Side-chain choices for a minibinder against a GntR-type helix-turn-helix protein

This site asks a binder to cover hydrophobic side chains while accommodating the polar backbone groups and acidic residues right beside them. The target is an HTH gntR-type domain-containing protein from Actinomycetota, and the surface in question combines its N-terminal loop with parts of two helices and the loops that follow them.

Target sequence: MIVVIDPKSPTPPFEQLRAQVVEQTRAGSLAAGTRLPTVRRLAEDLGVAPGTVARAYRELEADGLIETRGRNGSFIRPQGDPGEQAVQEAARAYADRVLRLGVSPEQALAYARAALGA

Starting minibinder, 81 residues: SRPLLEAQQALFPRLFKIFQAVKKVYLTELRAARAAGDAERAAEVERVLGGRAQRLADRLFRLRKRIREEKREVAEEEGIQ

Predicted structure:
């Protein structure tokens, strides 16, 4: 796992860590079944508080990218397209909400494009 | 010493920028090789670019530790601690 925190970035350290893990998982650099460092060990290595690493791990687990195997630690989840399920669920939730409000599919796409900064 | 600390602190952001550039190329090339099903290219990308990104990360990790140690030494020399 190749992670370095930039202390001068306006992005919070927990988000920097989370984003770098997601990026490496999607690129295939972090394979399914890869064991993550303990929260304390990674916090020491990155120069951040343990709570920062714990938050990033909790968010990765909630998005389905890692799983905890009790005292054996945390691991990259085995899945065909890492993070795809979470993205698809978010897209379905968005579509459900906006279509119920009477927004046309075409306009829903325009709103999504604007929210992504395009 | 103060001059050594300042030199180390100036080096960190320069090395970090190089690390970010190498890492971006590494992950881009790895993704492309895997999408093409080119296992030999993926293995070479991991060895060459992944190895270089890891070595830069290790240098940044060690440099951060040296900065922390040098700050402590400077504080002792200047009577702050």
């Amino acid at each position: 796992m190749i992670v370095v925190i930039d202390p001068k970035s306006p992005t919070p350290p927990f988000e920097q860590l989370r984003a770098q893990v997601v990026e490496q998982t999607r690129a295939g650099s972090l394979a399914a079944g890869t064991r993550l460092p303990t929260v304390r060990r990674l916090a020491e290595d990155l120069g951040v508080a343990p709570g920062t690493v714990a938050r990033a791990y909790r968010e990765l687990e909630a998005d389905g990218l890692i799983e905890t195997r009790g005292r054996n630690g945390s691991f990259i989840r085995p899945q065909g397209d890492p993070g795809e399920q979470a993205v698809q669920e978010a897209a379905r939730a968005y579509a459900d909400r906006v279509l119920r409000l009477g927004v046309s599919p075409e306009q829903a796409l325009a709103y999504a494009r604007a929210a992504l900064g395009a | 010493s103060r001059p050594l600390l300042e030199a180390q602190q100036a080096l960190f952001p320069r090395l970090f920028k190089i690390f970010q550039a190498v890492k971006k190329v590494y992950l881009t090339e790895l993704r492309a090789a895997r999408a093409a099903g080119d296992a030999e290219r993926a293995a070479e990308v991991e060895r060459v670019l992944g190895g270089r990104a890891q070595r830069l990360a290790d240098r940044l990790f060690r440099l951060r530790k040296r900065i922390r140690e040098e700050k402590r030494e400077v504080a002792e020399e200047e009577g702050i601690q």

All structures and binding outcomes here are computed predictions, and none comes from an experiment.

In the starting model, binder helix 1 runs past target I2, V4 and D6 and on to the stretch from Q20 to S29. Binder helix 2 meets the same N-terminal loop and reaches target D45 and L46. Each trial makes one replacement in the incumbent, meaning the best binder so far, and is judged against it.

1. The R68N variant is predicted to bring no gain and no loss. Binder R68, on helix 2, only grazes target G47, and the shorter asparagine makes no lasting contact. There seems to be little to lose here, and the incumbent keeps R68.

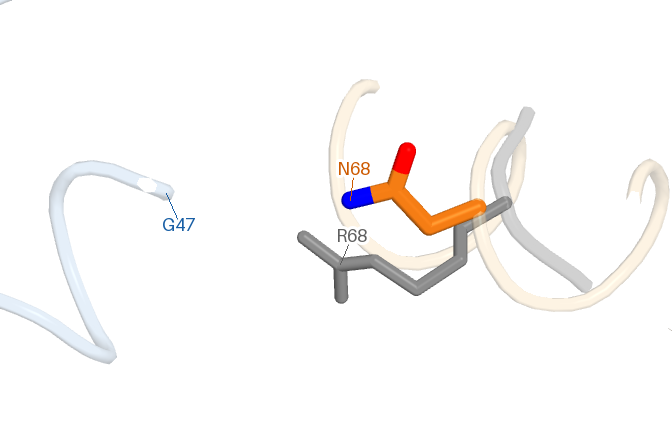
R68N near target G47, with the old side chain in gray, the new one in orange and target residues in blue. Throughout, dashed lines are the polar contacts of just the one model drawn; the text follows the consensus of the predictions, so the two can differ.

2. The A53M variant is expected to bind more weakly than the incumbent. Binder A53, on helix 2, rests against target I2, whereas the methionine variant cannot be placed reliably on the target. Crowding is a plausible cause, and alanine stays.

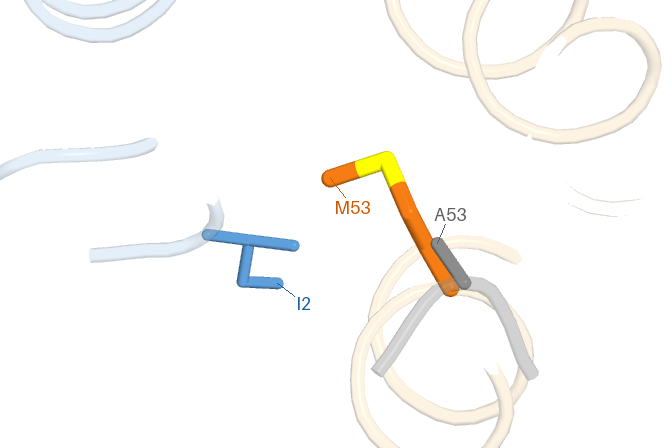
A53M beside target I2.

3. With A53Q, the modelled binder appears to hold the target far less tightly. No dependable arrangement of the complex emerges to show what becomes of the contact with target I2. Since both a polar and a nonpolar long side chain do poorly, size is the likelier problem, and A53 remains.

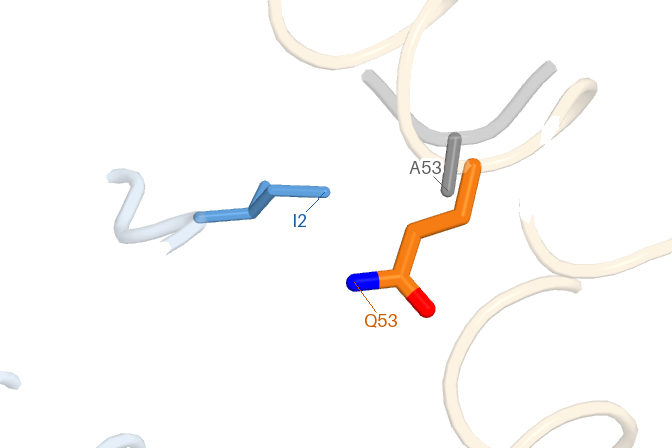
A53Q beside target I2.

4. Predicted binding after F12W is stronger. Binder F12, on helix 1, has no persistent contact with the target, but tryptophan lies against target V4 and P7. The larger ring probably reaches nonpolar surface that phenylalanine cannot, outweighing the loss of the contact between binder A53 and target I2. W12 is carried forward.

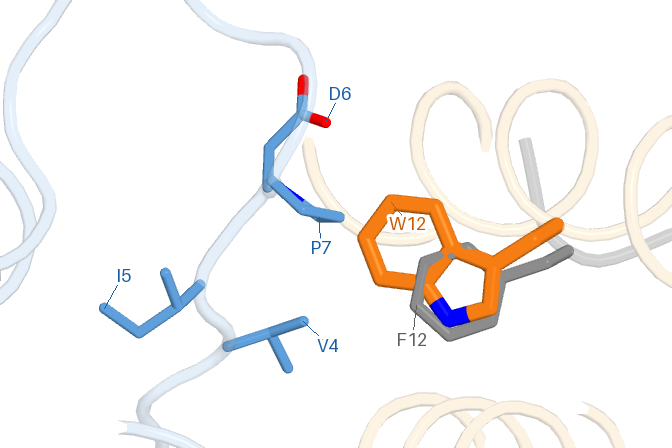
F12W with target V4, I5, D6 and P7.

5. The Q54M variant comes out about even in the predictions. Either side chain at this helix 2 position leans on target I2, while binder R64 loses its hydrogen bond to the backbone of target L46. A greasier neighbor for I2 offers no evident net benefit, so Q54 stays.

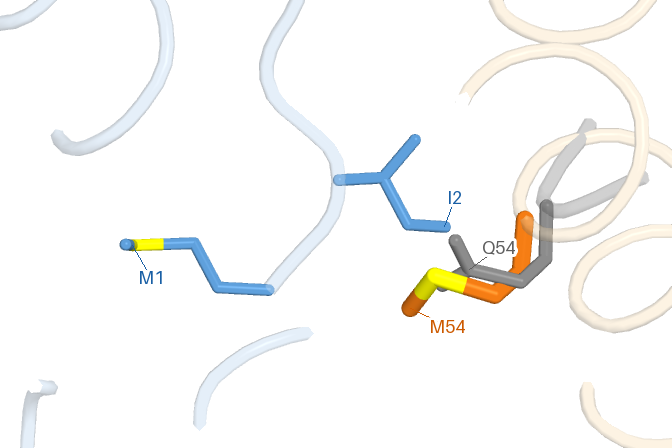
Q54M with target M1 and I2.

6. The R34I variant is expected to show stronger binding than the incumbent. Arginine and isoleucine both sit against target G28 from helix 1, and a compact hydrophobic group may cover this glycine loop better than a flexible charged one. Binder A53 also regains target I2, while binder R64 loses its bond to the target L46 backbone, so the cause may not be purely local. I34 joins W12 in the incumbent.

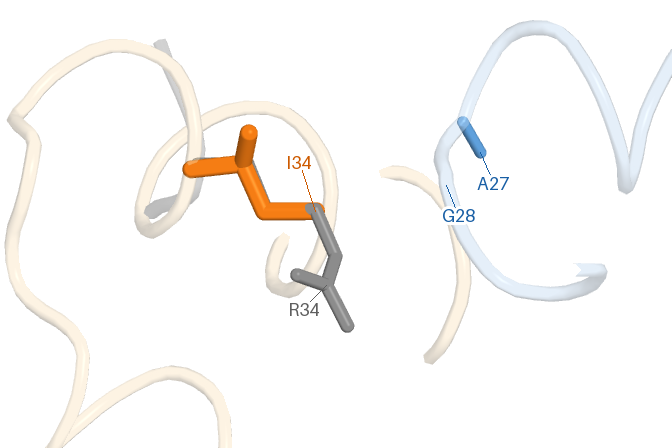
R34I with target A27 and G28.

7. With K23M, the binder is predicted to bind far less tightly. Binder K23, on helix 1, hydrogen-bonds to the target I2 backbone and to target Q20, and rests against target Q24. Methionine has similar reach but cannot donate those bonds, which may explain why the variant yields no trustworthy model of the complex. Lysine is retained.

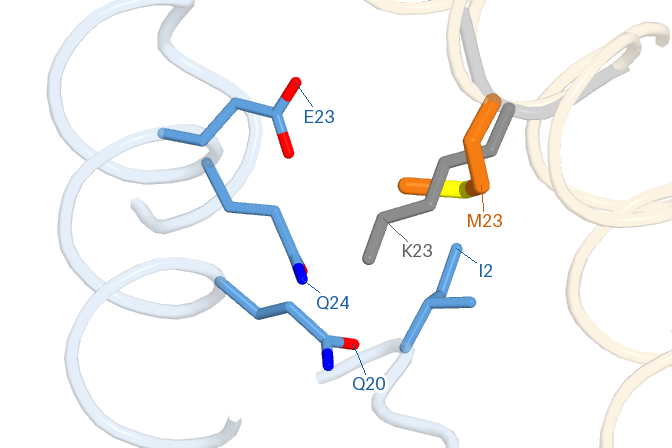
K23M, with the variant laid onto the earlier design's pose, among target I2, Q20, E23 and Q24.

8. Computed binding after F19M is far weaker. Binder F19, on helix 1, spans target I2 and V4, but with methionine the binder's placement becomes uncertain. Hydrophobicity alone seems insufficient, perhaps because a slender, flexible chain fills this space poorly. F19 stays.

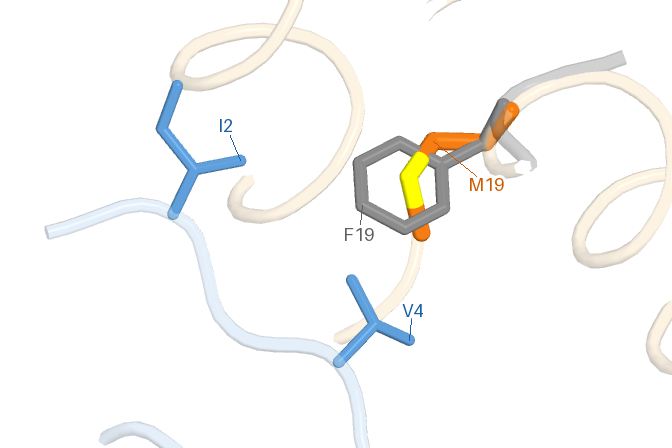
F19M, with the variant laid onto the earlier design's pose, beside target I2 and V4.

9. The L30A variant is one to drop, with much weaker predicted binding. Binder L30, on helix 1, covers target G28 and S29, whereas alanine just brushes target A27. Binder Y26 also loses touch with target I2, suggesting that leucine's bulk both covers the loop and helps seat the neighboring part of the helix.

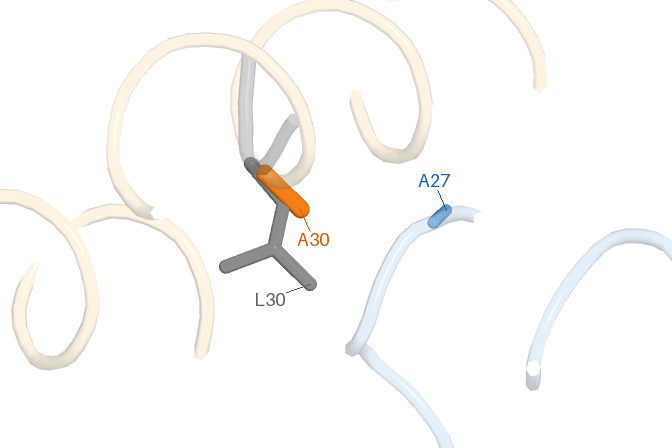
L30A near target A27, with the old binder laid onto the new pose.

10. The F61N variant is expected to bind more strongly than the incumbent. On helix 2, the ring of binder F61 lies against acidic target D45, while asparagine hydrogen-bonds to the target V3 backbone and contacts target L46. A small amide probably suits these polar surroundings better. Elsewhere, binder K23 trades its contact with target Q24 for a salt bridge to target E23, and binder R68 settles against target G47 and bonds to its backbone. N61 is carried forward with W12 and I34.

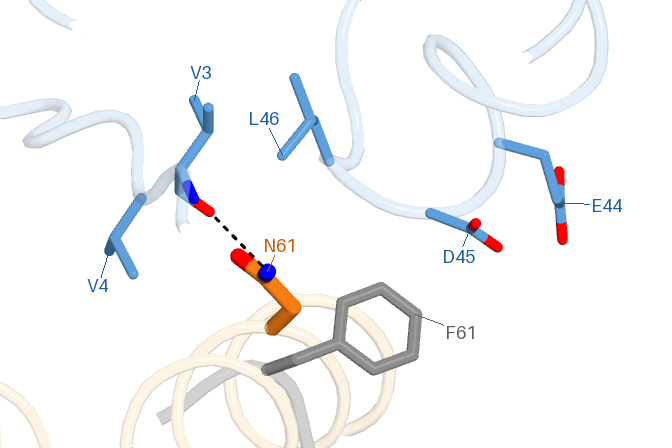
F61N with target V3, V4, E44, D45 and L46.

11. With F16Y, the modelled binder appears to bind about as tightly. Both rings at this helix 1 position lie over target V4 and D6, and the added hydroxyl gains no hydrogen bond to the target. The shared ring presumably does the work, and F16 stays.

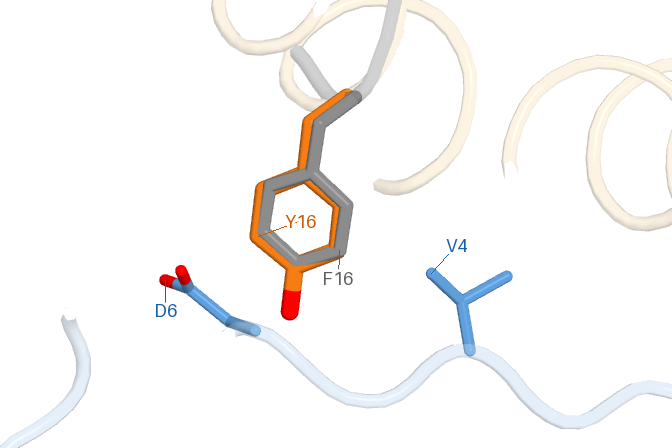
F16Y with target V4 and D6.

12. Predicted binding after K65R is about the same. Binder K65, on helix 2, only skims target E44 and D45, while arginine hydrogen-bonds to the D45 backbone. The cost of ordering and desolvating a long side chain may cancel the benefit. The incumbent keeps K65.

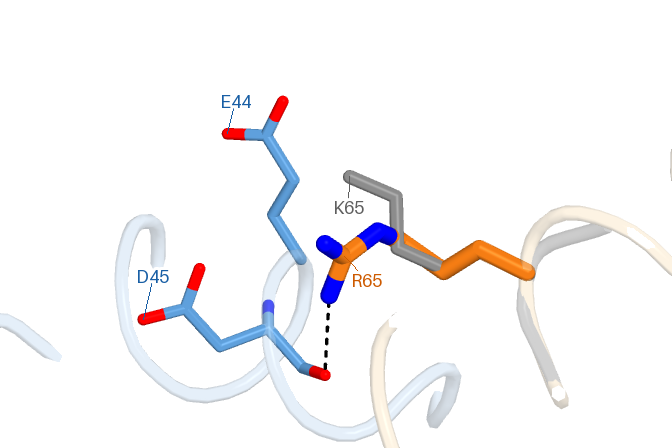
K65R with target E44 and D45.

13. The F16P variant is predicted to bind far worse and is dropped. Proline keeps the contact with target D6 but gives up target V4, and binder W12 loses both. Proline lacks the broad ring and the backbone NH that helical hydrogen bonding needs, so it probably disturbs helix 1 as well as uncovering V4.

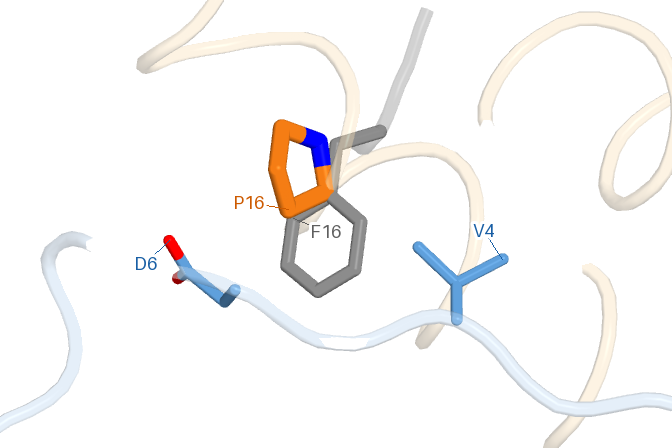
F16P with target V4 and D6.

14. The A57V variant is expected to show weaker binding than the incumbent. Binder A57, on helix 2, lightly touches target I2, V3 and V4, and valine presses more fully against I2 and V4. Binder K23 also gains packing against target I2, and binder Q54 bonds to the target M1 backbone. However, binder W12 loses target D6, binder Y26 loses target I2, and binder N61 loses its bond to the target V3 backbone. The added bulk seems to shift the loop away from better partners, so A57 stays.

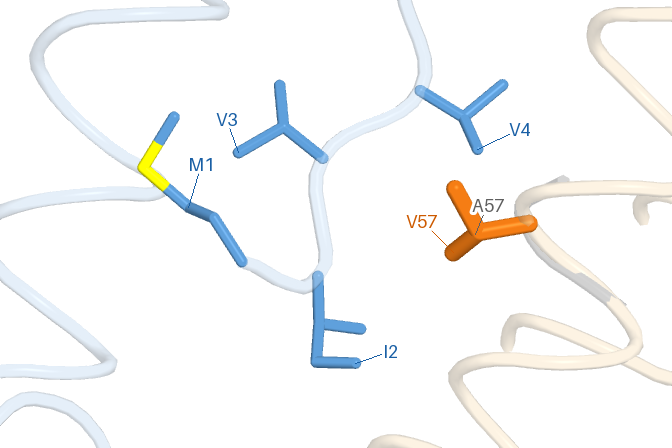
A57V with target M1, I2, V3 and V4.

15. With Q54E, the binder is predicted to hold on about as tightly. Glutamate sits against target I2 as glutamine does, and as methionine does in trial 5. This contact appears fairly indifferent to charge and polarity, and Q54 remains.

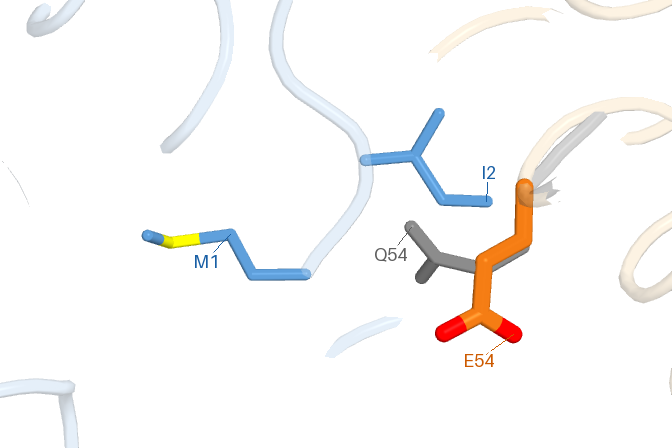
Q54E with target M1 and I2.

16. Computed binding after F19L is essentially unchanged. Leucine keeps target V4 but loses target I2. Binder K23 now rests on I2 and gives up its salt bridge to target E23, while binder R64 gains a bond to the target G47 backbone. Branched leucine may mimic the ring's bulk better than methionine does, with neighbors making up the difference. The incumbent keeps F19.

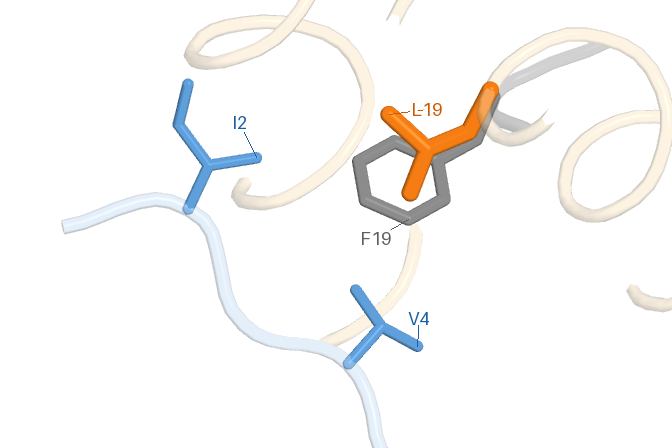
F19L with target I2 and V4.

17. The R68S variant shows no predicted gain or loss. Binder R68 by now lies against target G47 and bonds to its backbone, and serine maintains neither interaction. Those contacts apparently contribute little, in keeping with the asparagine result. R68 stays.

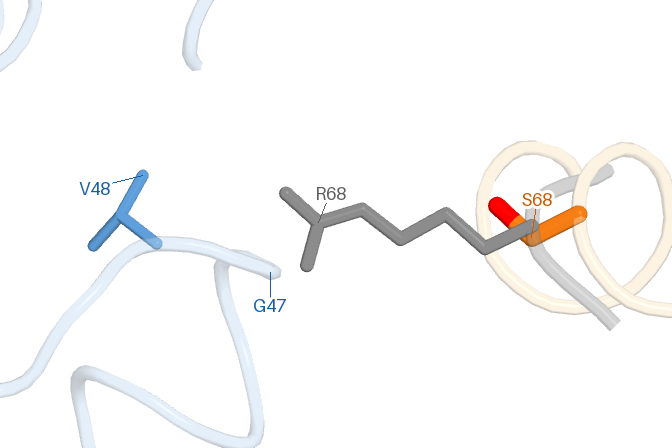
R68S with target G47 and V48.

18. The A53M variant, made this time in the updated incumbent, is expected to bind far more weakly. Methionine contacts target I2 as alanine does, but binder K23 loses its hydrogen bond to target Q20, binder Y26 loses target I2, and binder L27 loses target Q24. The longer chain probably levers helix 1 out of position, consistent with both earlier replacements here. A53 is kept.

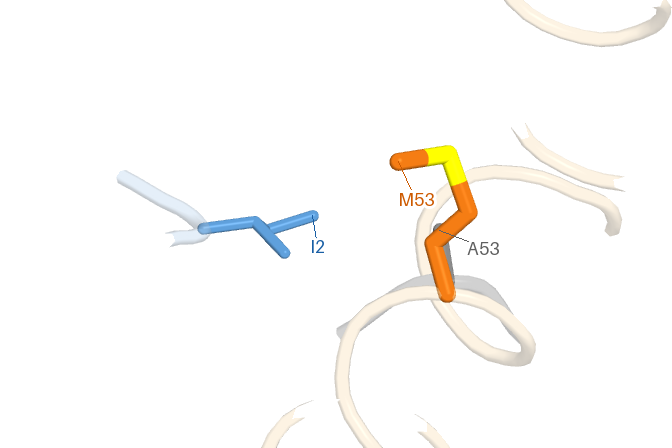
A53M beside target I2.

The best design overall is F12W/R34I/F61N, which is predicted to bind far better than the start and has a confidently modelled interface.

Final sequence: SRPLLEAQQALWPRLFKIFQAVKKVYLTELRAAIAAGDAERAAEVERVLGGRAQRLADRLNRLRKRIREEKREVAEEEGIQ

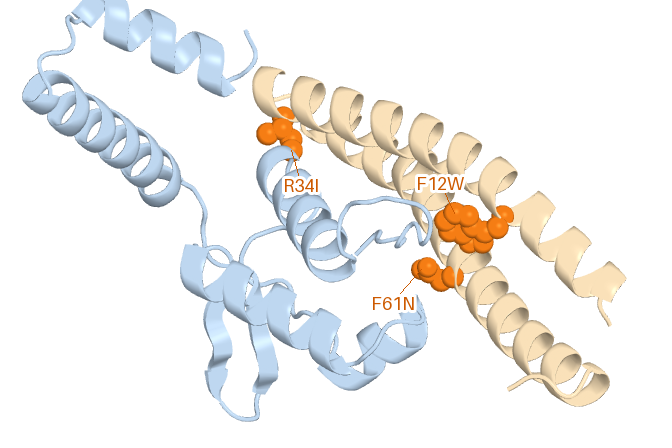
The whole final complex, with the target in pale blue, the binder in pale orange and the side chains of F12W/R34I/F61N as orange spheres.

The predictions favor a binder that covers the target's N-terminal loop with substantial hydrophobic side chains: tryptophan at binder position 12, phenylalanine or tyrosine at 16, and phenylalanine or leucine at 19. Against the target's G28 and S29 loop, they favor leucine at 30 and isoleucine at 34. Polar groups belong where they can meet the N-terminal backbone, with binder K23 bonding to target I2 as well as Q20, and binder N61 to target V3. Binder Y26, L27, L60 and R64 also line the interface, but no trial tests them.

Binder positions 54, 65 and 68 tolerate the replacements tried, without a predicted gain. What the predictions advise against is enlarging the binder's alanines at 53 and 57, cutting L30 back to alanine, placing methionine at 19 or 23, or putting proline into the helix at 16.